Interviewer: One arginine on a helix of our target, holo-[acyl-carrier-protein] synthase from Pseudomonadota, meets acidic side chains, an aromatic ring and the backbone of an 81-residue minibinder.

The target reads: MIRAVGTDLVPVAQIARWWGRFPERAARRLFTDAEQHRFAGMVPARLHEHIAGRLAVKEAVFKCLEAPKGIGWRDVAVLGGRGTPPSIELFGVAQETFQAAGGGIWHVSISHAAGMATAVAIWEQRGQNDG

The starting binder reads: SRALRDSVARTVRAIRDALAARGVDPDVAIYFEGDEADVVIRFRDGGRSYTILIFFNYDPDTDEVTAEAYVLTFTDLNDHN

This is the structural model for those sequences.
Amino acid sequence: MIRAVGTDLVPVAQIARWWGRFPERAARRLFTDAEQHRFAGMVPARLHEHIAGRLAVKEAVFKCLEAPKGIGWRDVAVLGGRGTPPSIELFGVAQETFQAAGGGIWHVSISHAAGMATAVAIWEQRGQNDG
Amino acid sequence: SRALRDSVARTVRAIRDALAARGVDPDVAIYFEGDEADVVIRFRDGGRSYTILIFFNYDPDTDEVTAEAYVLTFTDLNDHN
């Protein structure tokens, strides 16, 4: 059963304005080390699109978890996405919140068009409940 | 430095107070590294999610602190299903 659906829309130009000033500090505060490895070799335009999409997924996931206090940007890692569907890993308070609600499966999609990144995150649960 | 810590504390307090006047209680994370401090503030207001990134820099030669702030706004297309 679908427990929650989160969506988000991020203009890529929003990323371009601030990433250029403090890219390394922004990366450390918004992304895990594993996510940051994916930034290497991307030209700025592709990197800004990539960042917009990954932040959109994280925000969609925050909405599914009902954005409880204490969940930070690095508590949701968005991995994959080069020829494979992106996937989610949760840490810290996000992981604790997810497991306390019974866990489940994430389905994630990212699309880029017309200077926008869009994301959908679906939280699915099966076999929940034990009366 | 004390100048850096004091500047961060004043800025965060001012933001919390402004948001409290709107009934908003943000999540605040503060990171100190040497002569730098980074602040990440997340909150929701009016059906939108916001993240404020603030990058503080301390100059030990002048004993001055500077800061640059950036706001990321996230719009929900359909999240009540």

What kind of evidence are we discussing?

Designer: Every structure and binding outcome here is predicted, not measured. Each mutant carries edits to the binder and is compared with the parent, the best design so far.

Interviewer: Is D38S/L53R/D76E expected to increase affinity?

Designer: No, a large decrease is expected, with no reliable pose. In the parent, D38 on strand 2 pairs with target R25 and R29, L53 on strand 3 touches target W18 and L30, and loop residue D76 pairs with target K63. Removing an acid and putting charge against hydrophobic residues could both hurt.

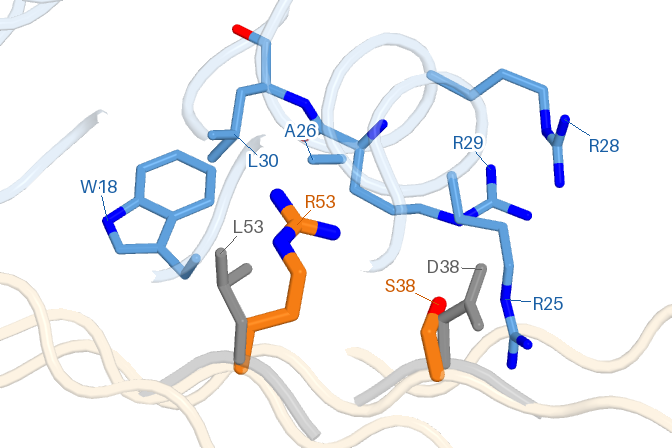
D38S/L53R laid onto the parent's pose near target W18, R25, R29 and L30, with old side chains gray, new ones orange and target residues blue. Here and below, any dashes link polar atoms that lie close in one sampled model; the discussion ignores those that don't recur across predictions.

Interviewer: Does L77R make it bind better?

Designer: No, predicted binding stays about the same. The loop leucine lies against target T7 and L9, whereas arginine only grazes T7 and K63. Neighbouring binder contacts, including the D76 salt bridge, disappear, while binder D27 gains a bridge to target K69. The parent stays.

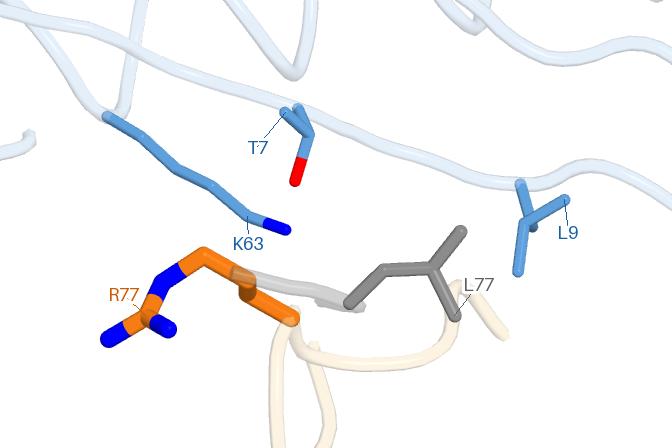
L77R beside target T7, L9 and K63.

Interviewer: Does E33I/E36A/D38K compromise binding?

Designer: Yes, severely, in the prediction, and the binder cannot be confidently placed. These acids on strands 1 and 2 pair with target R25, R28 and R29. Removing them and adding lysine probably turns attraction into repulsion.

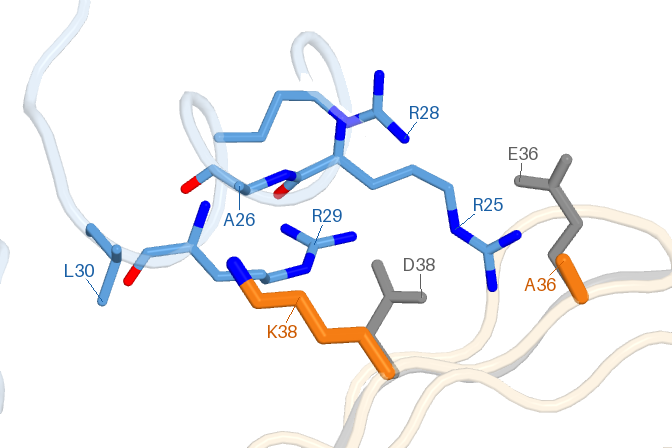
E36A/D38K laid onto the parent's pose near target R25, R28 and R29.

Interviewer: In which direction does D76T push binding?

Designer: Nowhere much; modelled binding stays put, as does the parent. Threonine gives up the salt bridge and merely brushes target K63, suggesting that this pairing is dispensable.

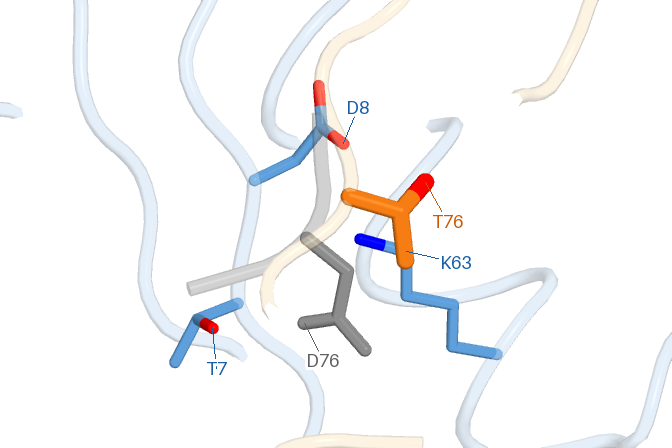
D76T beside target T7, D8 and K63.

Interviewer: How would you sort F55E: stronger, weaker or unchanged?

Designer: Much weaker, by prediction. On strand 3, F55 rests against target F22, R25 and A26, and glutamate loses A26. Despite the nearby arginine, it forms no salt bridge, so this spot seems to need a hydrophobic surface.

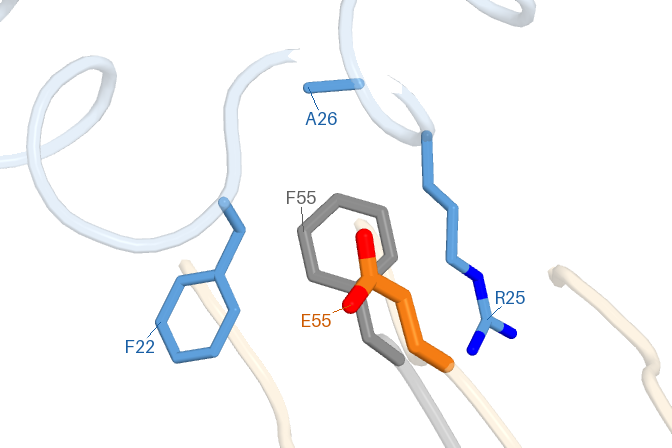
F55E beside target F22, R25 and A26.

Interviewer: Is Y31F/T51V/T73I/L77P a poorer binder than the parent?

Designer: No, it is predicted to be better and becomes the parent. On the strands, F31 keeps contact with target R29, V51 touches target W73 without threonine's hydrogen bond, and I73 retains a backbone bond to target Q14. P77 loses the backbone bond to target T7 but lies along T7, D8 and L9. No single edit can take the credit.

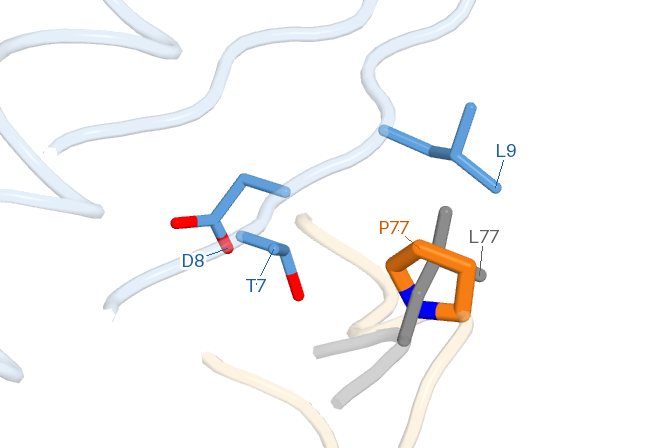
L77P beside target T7, D8 and L9.

Interviewer: Should we expect higher affinity from F31D/E36S/F74L/H80N?

Designer: No, a steep drop is expected, and the pose is uncertain. The parent's F74, on strand 4, nestles among target V10, L55, A56, E59 and W73, a space leucine may underfill. The mutant also removes the ring against target R29 and an acid paired with target R25. Binder loop residue H80 has no stable contact to lose.

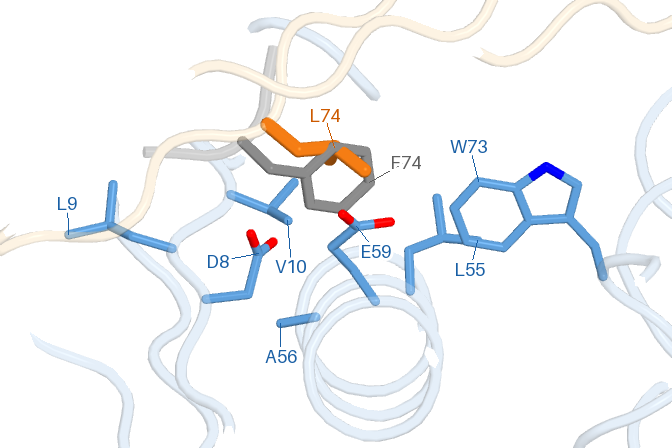
F74L among target V10, L55, A56, E59 and W73.

Interviewer: Does S49T improve binding?

Designer: Yes, computed binding goes up, and the edit carries forward. On strand 3, both serine and threonine touch and hydrogen-bond to target E59, so the contacts don't explain the gain. Threonine's preference for strands may help.

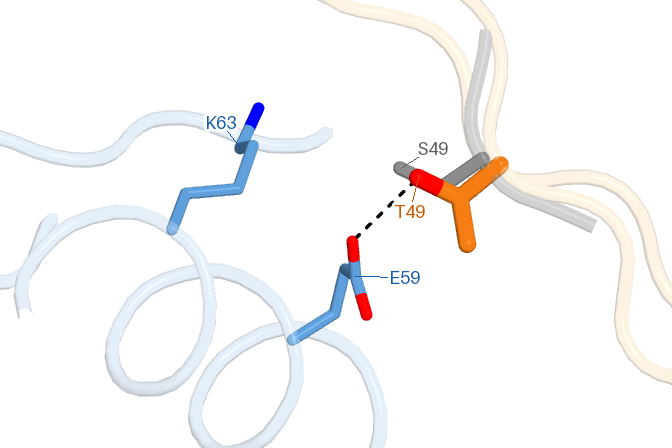
S49T beside target E59 and K63.

Interviewer: Does D27R/R42Y/Y70D compromise binding?

Designer: Yes, the predicted loss is large. On strand 1, residue 27 shifts from target K69 and G70 to A67. On strand 2, Y42 keeps arginine's contacts with target F62 and W73, but its link to E59 becomes a hydrogen bond instead of a salt bridge. On strand 4, D70 loses target F22 and gains a bridge to R21, which apparently cannot compensate.

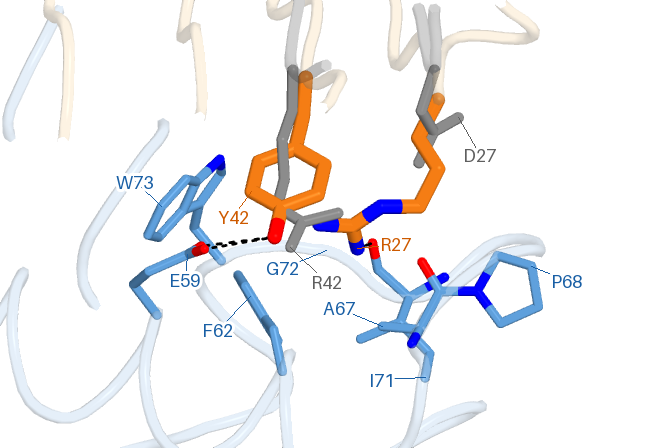
D27R/R42Y near target E59, F62, A67 and W73.

Interviewer: Which way does D27V/D38N/F56Y/I73A move binding?

Designer: Sharply downward, in the model. N38 still hydrogen-bonds to target R29 but loses the salt bridges to R25 and R29, and V27 loses the bond to target G70. Binder positions 56 and 73 keep their backbone bonds, so the lost acids are likelier causes, though neither is isolated.

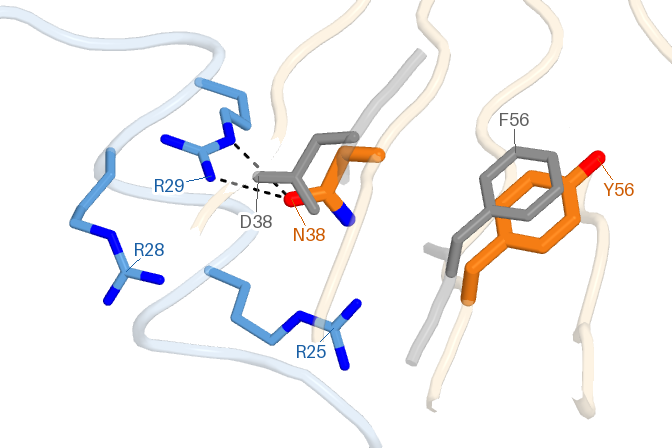
D38N/F56Y near target R25, R28 and R29.

Interviewer: Is R42A stronger, weaker or unchanged?

Designer: It is predicted to be far weaker. Arginine pairs with target E59 while lying against F62 and W73; alanine makes no lasting contact. This single edit suggests that the position needs reach, probably with positive charge.

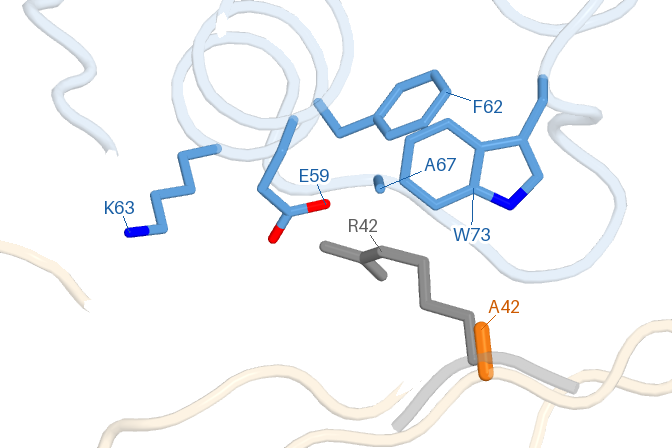
R42A beside target E59, F62 and W73.

Interviewer: Is D27Q/Y70V/L72I a poorer binder?

Designer: No, it is modelled as better and becomes the parent. Q27 trades target K69 and G70 for hydrogen bonds to the backbone of A67 and P68. V70 keeps target W18 and F22 but releases R21, while I72 keeps target I15 and exchanges V10 and Q14 for W18. Branched hydrophobic residues plausibly suit both strand 4 and this patch, but the contributions cannot be separated.

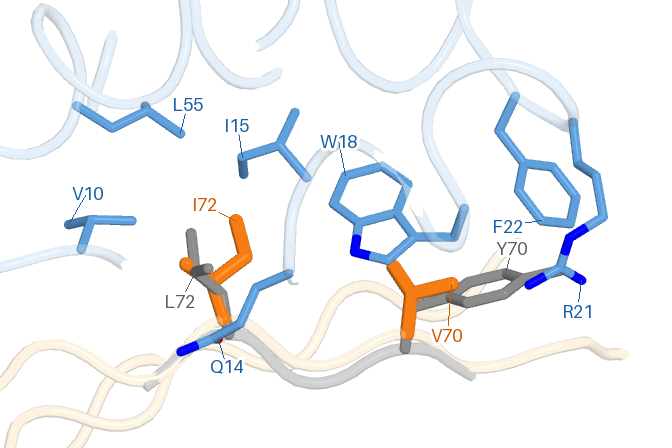
Y70V/L72I near target I15, W18, R21 and F22.

Interviewer: Is T49L/F56M/E68Q/D76S expected to raise affinity?

Designer: No, a large decrease is expected. L49 cannot hydrogen-bond to target E59 as threonine does, and Q68 on strand 4 loses the salt bridge to target R21. S76 swaps its bridge to target K63 for a hydrogen bond, and M56 keeps its backbone bond. Since D76T is tolerated, I suspect positions 49 and 68.

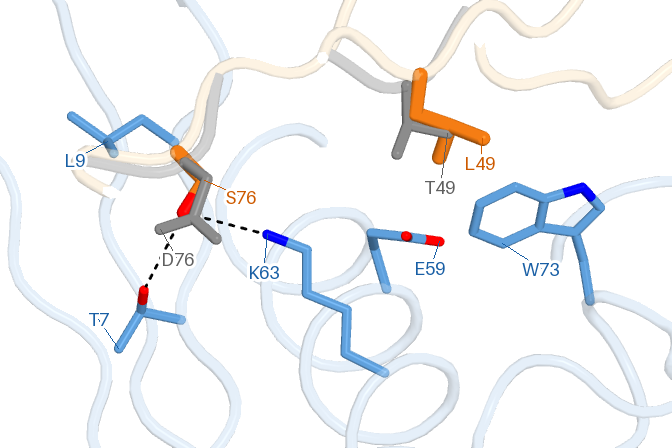
T49L/D76S near target T7, E59, K63 and W73.

Interviewer: Does A37K/F56L/T75Q bind better?

Designer: No, predicted binding is much worse. On strand 2, K37 loses alanine's backbone bond to target R25, while L56 and Q75 keep their backbone bonds to target R25 and L9. Contacts with target I15, A56 and T7 slip elsewhere, but these changes don't clearly account for so large a drop.

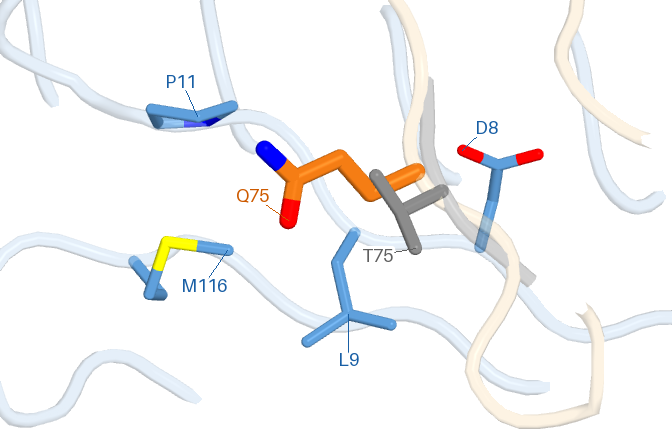
T75Q beside target D8, L9, P11 and M116.

Interviewer: Does R42H/R44E/I72Y/F74Y compromise binding?

Designer: Yes, heavily, by prediction, leaving no trustworthy pose. Histidine probably cannot replace arginine's bridge to target E59, and the tyrosines may crowd target I15 and W18 and the pocket by L55. On strand 2, R44E should relieve repulsion from target K63, but any benefit is hidden.

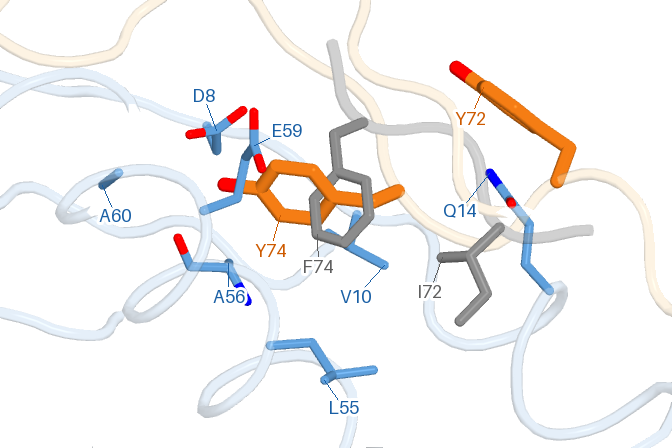
I72Y/F74Y laid onto the parent's pose near target V10, Q14, L55, A56 and E59.

Interviewer: Where does Q27D/E36D/V51T push binding?

Designer: Downward, according to the prediction. D27 leaves the backbone of target A67 and P68 for K69 and G70. D36 still pairs with target R25 and T51 still touches target W73, while binder F74 loses target A56. The shifted loop contact, shorter acid or added polarity could each contribute.

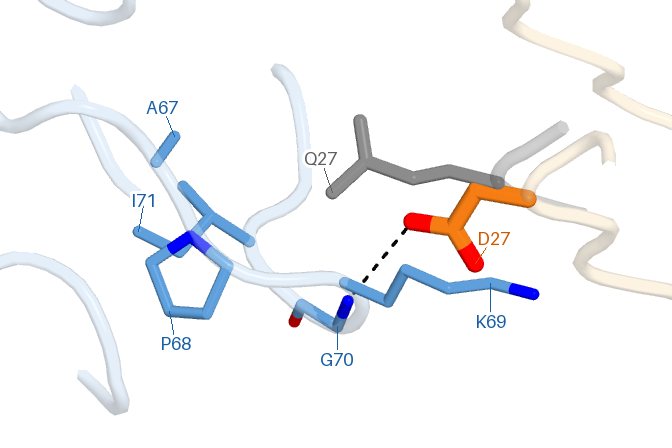
Q27D beside target A67, P68, K69 and G70.

Interviewer: Which design comes out best?

Designer: The one carrying D27Q/Y31F/S49T/T51V/Y70V/L72I/T73I/L77P, which has a confidently modelled interface and is predicted to bind far better than the start.

Its sequence is: SRALRDSVARTVRAIRDALAARGVDPQVAIFFEGDEADVVIRFRDGGRTYVILIFFNYDPDTDEVTAEAVVIIFTDPNDHN

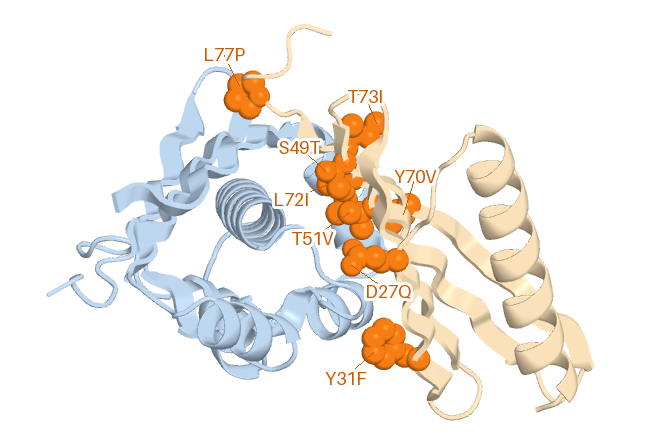
The final complex, with the target pale blue, the binder pale orange and side chains that differ from the start as orange spheres.

Interviewer: What does this target want from a binder?

Designer: The predictions favor acids at binder positions 33, 36 and 38 facing target R25, R28 and R29, and probably at 68 facing target R21. Around target E59, they favor arginine at 42 and threonine at 49.

They also favor phenylalanine at 55 against target F22 and at 74 in the pocket by target L55. With evidence only from combined edits, they lean toward branched hydrophobic residues at 51, 70 and 72 against the target's tryptophans, and glutamine at 27 against its loop backbone. Binder positions 76 and 77 appear more forgiving.

They argue against stripping the acidic cluster, shortening binder R42, or putting charge into the hydrophobic contacts, even with an opposite charge nearby.